A proline at the start of a helix marked the site on the target, an HTH LysR-type domain-containing protein from Fructilactobacillus lindneri. A methionine lay one turn further along, and beside the helix ran isoleucine-rich strands joined by a histidine-bearing loop.

Target sequence: MKVRNLEYFEKLIELKNFSSVADYFNVGQPAISMGIRRLEEDTGHELIIHNSKHNIVILTPAGMILHKHAKVLINQLTEFNNKVSQEL

Starting binder, a helical minibinder of 89 residues: MSLLELYELLGSGSEEVADKFFAKVVEIFKKEGVDDDDLEEALQYALYAVFLYKKLGKKEEVKKVINILKKKLGEKDEVVKAIEKMIER

Structure prediction before any mutation:
Amino acid sequence: MKVRNLEYFEKLIELKNFSSVADYFNVGQPAISMGIRRLEEDTGHELIIHNSKHNIVILTPAGMILHKHAKVLINQLTEFNNKVSQEL
Amino acid sequence: MSLLELYELLGSGSEEVADKFFAKVVEIFKKEGVDDDDLEEALQYALYAVFLYKKLGKKEEVKKVINILKKKLGEKDEVVKAIEKMIER
């Protein structure tokens, strides 16, 4: 589970639009879509349901649970990554 | 969704909570000129109503929610199909 993908997920919940998230992170939209897909693979659960025709992004129950814990997960994973970089 | 609604979804999970969520779907779909924001909100409540009804063994109530979504969006709508797939067992 990568910090970057959790950040994409949280921003997608805020902006409700894949293109807007891609612009925010200065990446292509496929990077956002891939990041969400990988997060779903890591958790073993679908996290969002979307329809690009209507710009609809809704959270599954698993997605809502992840959203509730996301800030803590980002902080802990960032701290871990920083410590590994400092020690090695 | 508010923090209180999240607790209701994951916590007690009563039929009363599911009915409340379904009522929000019906209320939204009664509006003249349902926009994309309205539709997203209704679909979010519908997903949670279906989740709770299924968890409670309320199969007829699940069908009622799905049928309303199909009437509004069509039987082939990709979000409706995704919701059905998630709750199939």

No affinity experiment stood behind this work: both the structures and the outcomes were predictions. Each mutant was built on the best design so far, called the baseline, and compared with it.

The predicted outcome of Q44R+L47F for engagement of the target was a loss. In the binder's third helix, Gln44 had rested on target Ile58 and hydrogen-bonded to the backbone of target Leu59. Arginine gave up both contacts and put its positive charge near target Lys16, a plausible source of repulsion. Phe47 also left target Ile58, for Ile49 and Thr60, so either edit could have been responsible.

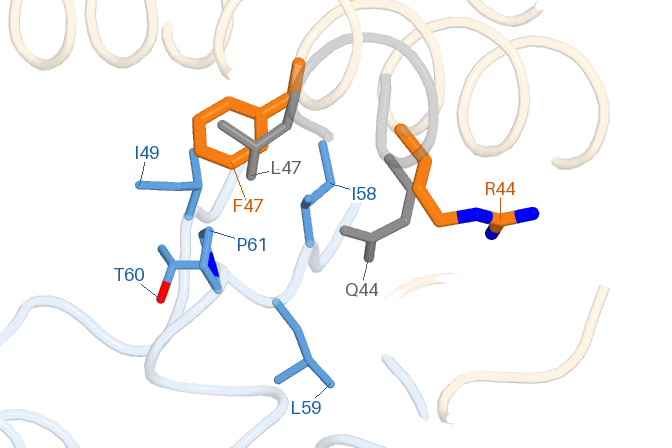
Q44R+L47F beside target Ile49, Ile58, Leu59, Thr60 and Pro61, with old side chains gray, new ones orange and target residues blue. The close-ups each come from a single predicted structure, whose polar contacts are dashed; a bond that most other predictions lack is treated as absent in the text.

The L6K+L43F mutant was set against the baseline, and its modelled binding was indistinguishable. In the binder's first helix, Lys6 let go of target Met64, but binder Leu4 took up that contact, perhaps compensating. Phe43 covered target Ile56 and Ile58 as leucine had, suggesting room for either hydrophobic shape. Neither edit was kept.

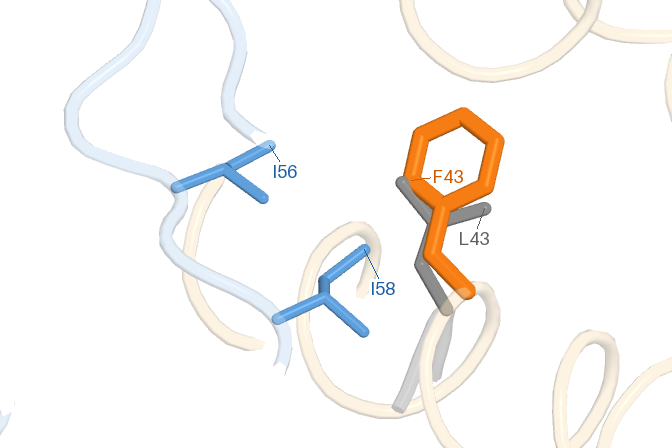
L43F with target Ile56 and Ile58.

With Y48I+F51H, the binder's predicted affinity rose, and this mutant became the baseline. On the third helix, Tyr48 had touched target Pro61 and Met64 and hydrogen-bonded to the backbone of target Leu59. The smaller isoleucine kept only Met64, while His51 lay against Pro61 as phenylalanine had. Binder Leu47 now reached target Thr60 and Pro61, so reduced bulk may have let the helix settle better, although binder Leu6 lost its Met64 contact and binder Asp36 its hydrogen bond to target His54. Neither edit was tested alone.

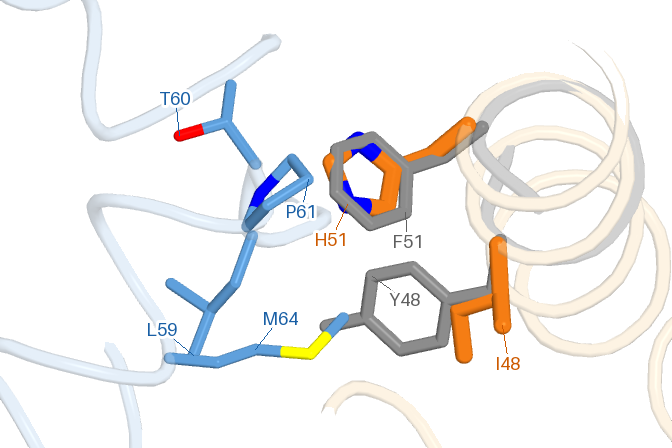
Y48I+F51H with target Leu59, Thr60, Pro61 and Met64.

By the model's reckoning, D36Q+E40A bound as well as the baseline, which stayed in place. Early in the third helix, Gln36 traded contact with target His54 for a hydrogen bond to the backbone of target Asn55. Ala40 still touched target Ile56, but lacked glutamate's salt bridge to Lys16 and hydrogen bond to the Val57 backbone. Either those polar links contributed little, or the new bond offset their loss.

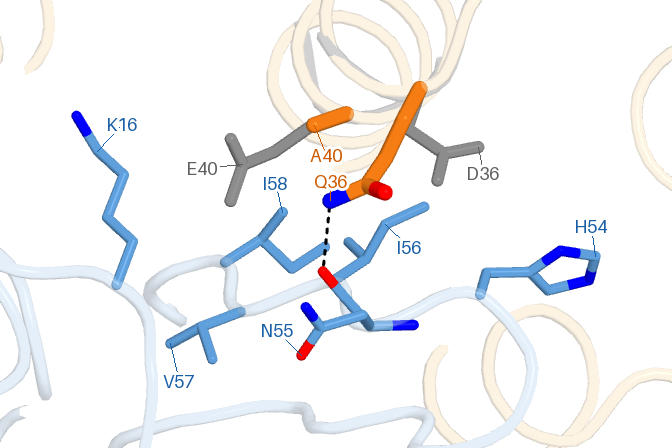
D36Q+E40A with target Lys16 and His54 through Ile58.

Following L3M+R89Y, the target was expected to be bound about as well as before, and the edits were set aside. Met3, flexible and nonpolar, met target Leu59 and His67 just as leucine had. At the binder's other end, Arg89 had only grazed target Glu46, and tyrosine found no lasting partner.

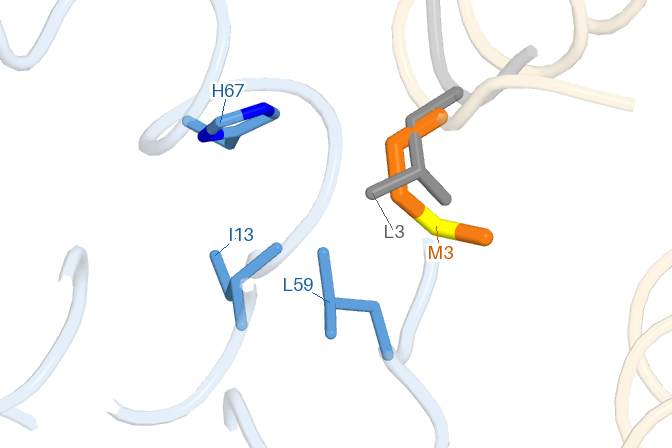
L3M with target Ile13, Leu59 and His67.

Owing to L4E+Q44F, the modelled complex weakened greatly. In the first helix, Glu4 turned a packing contact with target Lys68 into a salt bridge, ordinarily a favorable pairing. Phe44, however, left target Ile58 for Met64, and its ring could not replace glutamine's hydrogen bond to the Leu59 backbone. Binder Leu3 and Tyr7 also lost contacts. Removing Gln44 seemed the likelier cause, though it was not isolated.

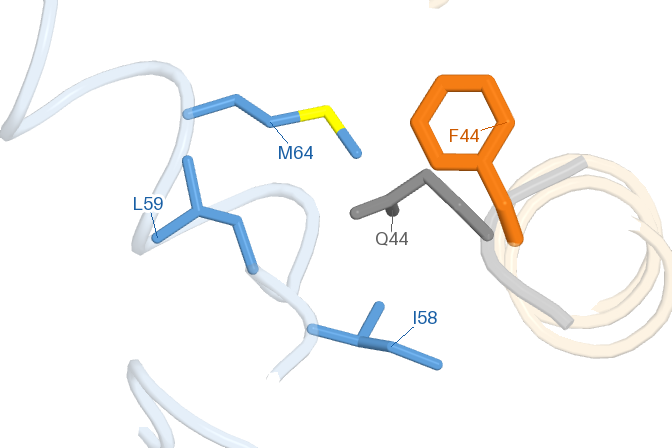
Q44F with target Ile58, Leu59 and Met64.

For H51N+V79Y, the computed outcome was a large loss of binding. Asn51 preserved the contact with target Pro61. In the fifth helix, Val79 had sat against target Ile49 and Asn51; tyrosine spread further to His50, His54 and Ile56 and added backbone hydrogen bonds. Meanwhile binder Leu43 lost target Ile56, and binder Glu40 its bond to target Val57. The large ring may have disturbed the third helix's fit, so that its extra contacts came at a cost.

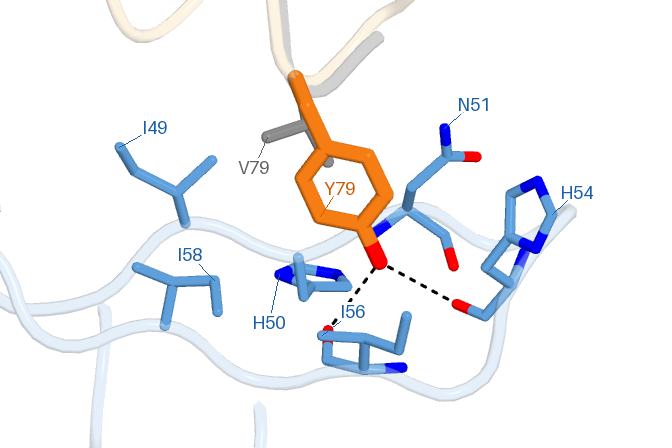
V79Y with target Ile49, His50, Asn51, His54, Ile56 and Ile58.

Set against the baseline, F21L+V26K showed superior predicted binding and was carried forward. Both positions lay in the binder's second helix, with no lasting target contact before or after. Binder Asp36 regained its hydrogen bond to target His54. An indirect effect through the binder's own fold was possible, but the contacts did not establish a cause.

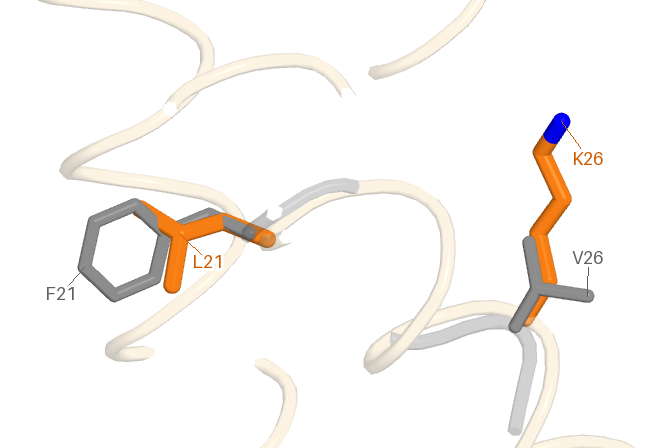
F21L+V26K, with no target residue near enough to be drawn.

When the binder was modified through D36L+L39F, its computed affinity fell. Asp36 had touched and hydrogen-bonded to target His54, while Leu39 had spanned target His54 and Ile56. Both replacements touched only Ile56. Leucine's side chain could offer no hydrogen bond, and releasing the loop histidine plausibly accounted for the decline.

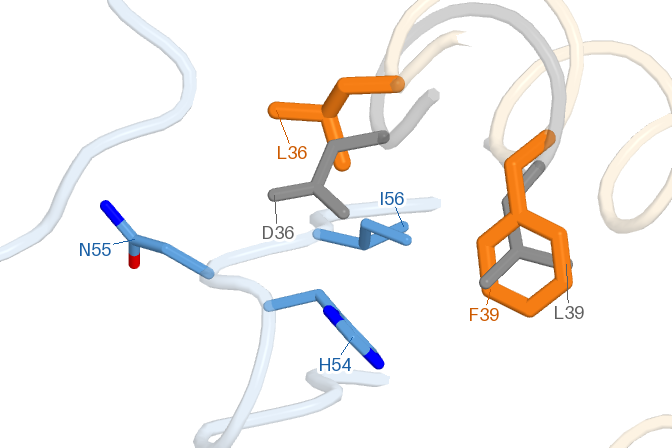
D36L+L39F with target His54, Asn55 and Ile56.

The model judged E40L+D77Q a far weaker binder than the baseline. Leu40 abandoned target Lys16, Ile56 and Val57 for Ile58, which binder Gln44 stopped touching. In a binder loop, Gln77 lost aspartate's faint contact with target Asn51. Since alanine had been tolerated at position 40, the missing salt bridge was an unconvincing explanation by itself. Leucine may have intruded on Gln44, or the loop edit may have mattered.

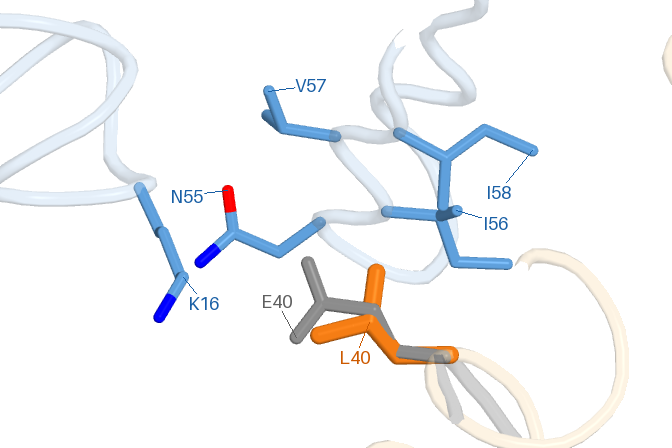
E40L with target Lys16 and Asn55 through Ile58.

Following L4D+A23S, the target was predicted to be bound better, and this mutant became the baseline. Leu4 had by now only brushed target Lys68, whereas aspartate formed a salt bridge with its positively charged tip. Position 23, in the second helix, made no steady contact as alanine or serine. The charge pair was the natural explanation, although an indirect contribution from Ser23 could not be excluded.

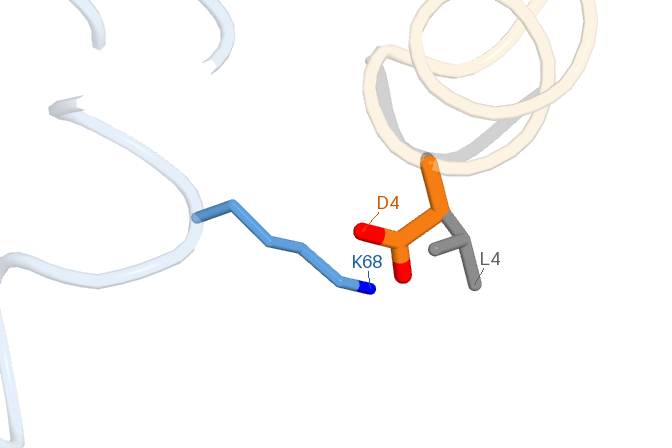
L4D with target Lys68.

With D35S+L39I, the modelled complex stayed about as strong, and the baseline was retained. Binder loop position 35 remained out of contact. Ile39 held target Ile56 but lost His54, perhaps balanced by binder Leu43 reaching target Ile58 and binder Arg89 forming a salt bridge with target Glu46.

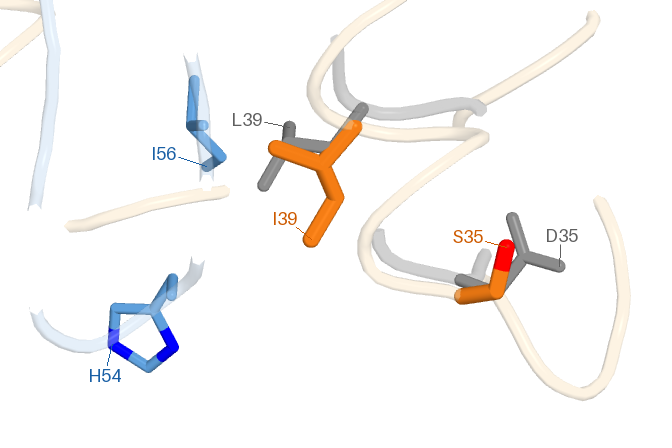
D35S+L39I with target His54 and Ile56.

The outcome of L6I+G11V was a loss in predicted engagement. Ile6 made fuller contact with target Met64 than leucine had, and Val11, like glycine, found no steady partner. These contacts did not explain the result. Both new side chains branched close to the backbone, a shape that may have suited the first helix poorly.

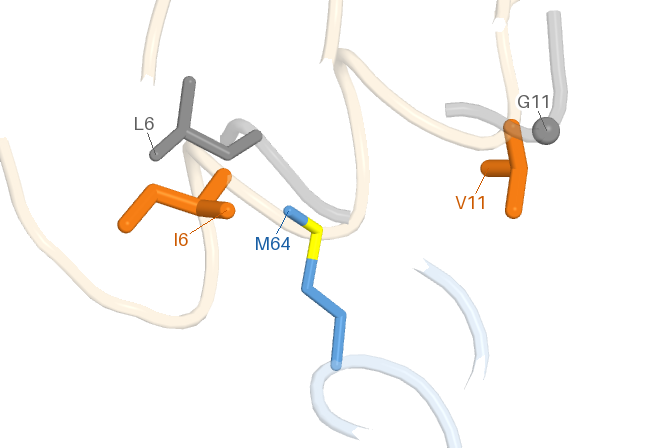
L6I+G11V with target Met64.

Compared with the baseline, L39W+I83M was inferior in modelled binding. Trp39 touched target His54 and Ile56, as leucine had, while Met83 in the fifth helix lost a marginal contact with target Ile49. With so little change in partners, tryptophan's bulk beside the target loop was a reasonable but unproven suspect.

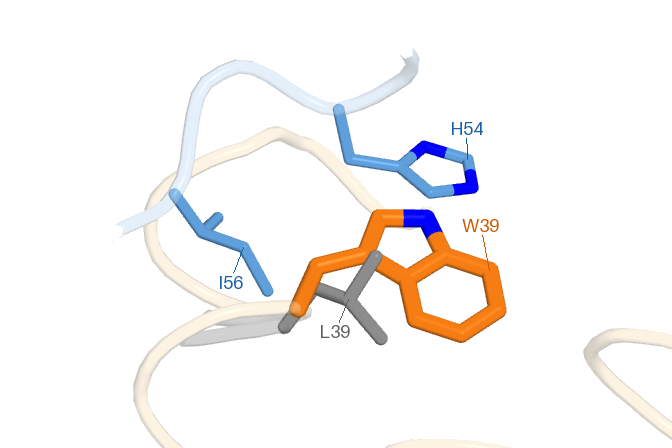
L39W with target His54 and Ile56.

After I83M+R89H, predicted affinity held steady, and neither edit was adopted. Met83 skimmed target Ile58 instead of Ile49, and position 89 stayed unengaged. Binder Leu43 gained target Ile58 as binder Met86 lost target Thor60. That I83M was tolerated here pointed toward tryptophan as the previous mutant's problem.

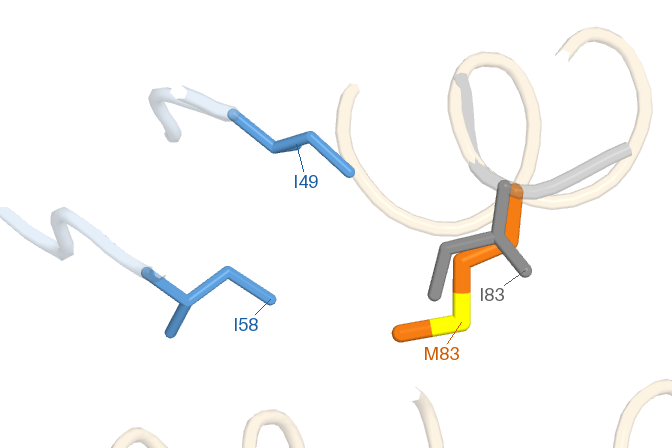
I83M with target Ile49 and Ile58.

By the model's reckoning, L39F+L47F was a weaker binder than the baseline. Phe39 kept target His54 but lost Ile56. Phe47 added target Ile49 to leucine's contacts with Ile58, Thr60 and Pro61, yet binder Val79 lost target Ile49 and Asn51, and binder Gln44 lost target Ile58. The rings may have crowded their neighbors, consistent with the earlier mutants carrying either phenylalanine.

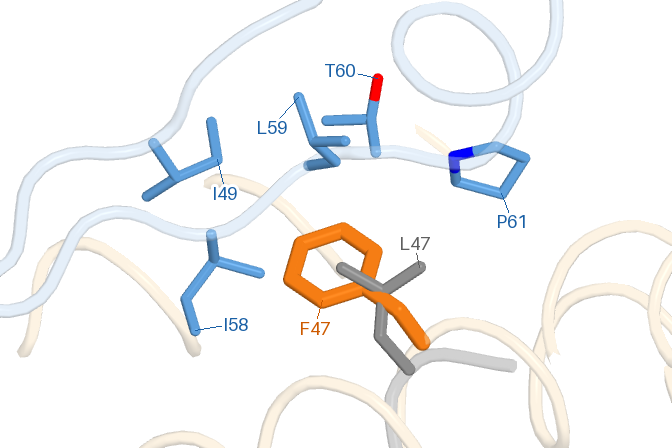
L47F with target Ile49, Ile58, Leu59, Thr60 and Pro61.

Following E40P+R89L, the target was expected to be bound as well as by the baseline, which was kept. Pro40 lost the salt bridge to target Lys16 and only grazed Asn55, Ile56 and Ile58, while Leu89, like arginine, had no steady partner. Proline usually disrupts helices, but may have been accommodated this near the start of one. Again the Lys16 bridge appeared dispensable.

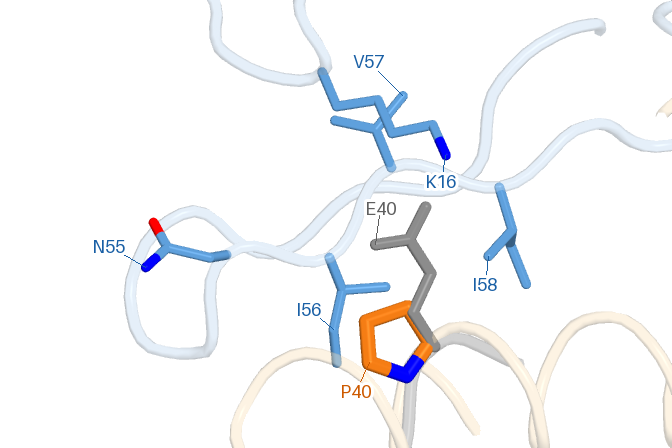
E40P with target Lys16 and Asn55 through Ile58.

The best design overall carried L4D+F21L+A23S+V26K+Y48I+F51H. It was predicted to bind far better than the starting design, and its interface was modelled with confidence.

Final sequence: MSLDELYELLGSGSEEVADKLFSKVKEIFKKEGVDDDDLEEALQYALIAVHLYKKLGKKEEVKKVINILKKKLGEKDEVVKAIEKMIER

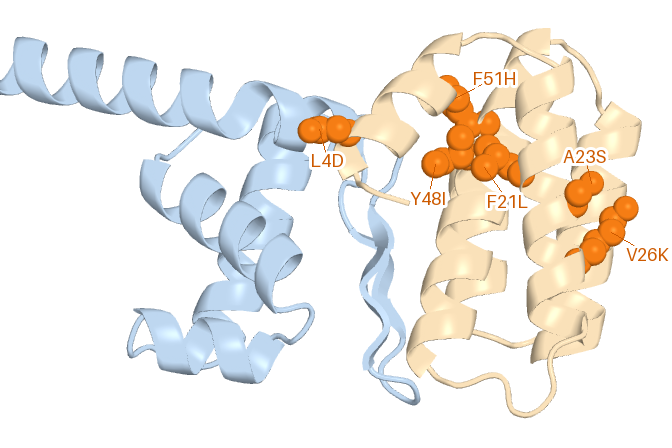
The whole final complex, with the target pale blue, the binder pale orange and side chains that differ from the start as orange spheres.

Taken together, the predictions favored a third helix with moderately sized hydrophobic side chains: Leu39 and Leu43 on target Ile56, Leu47 across target Ile58, Thr60 and Pro61, and Ile48 on target Met64, accompanied by His51 on Pro61. They also favored polar side chains at two binder positions, Gln44 bonding to the backbone of target Leu59 and aspartate or glutamine at 36 beside the target's His54 loop. On one flank, binder Leu3, Tyr7 and Leu10 lay along the target helix, with the short, acidic Asp4 facing target Lys68. On the other, compact binder Val79 and Ala82 covered target Ile49, while binder Asp77 and Glu78 hydrogen-bonded to target Asn51 and Ser52.

The predictions disfavored mutants that replaced binder Gln44 with arginine or phenylalanine, put aromatic rings at 39, 47 or 79, placed leucine at 36 or 40, or combined Ile6 with Val11. Because edits came in pairs, each single-position preference remained an inference, but side chains that left their neighbors room generally fared better than larger ones that touched more of the target.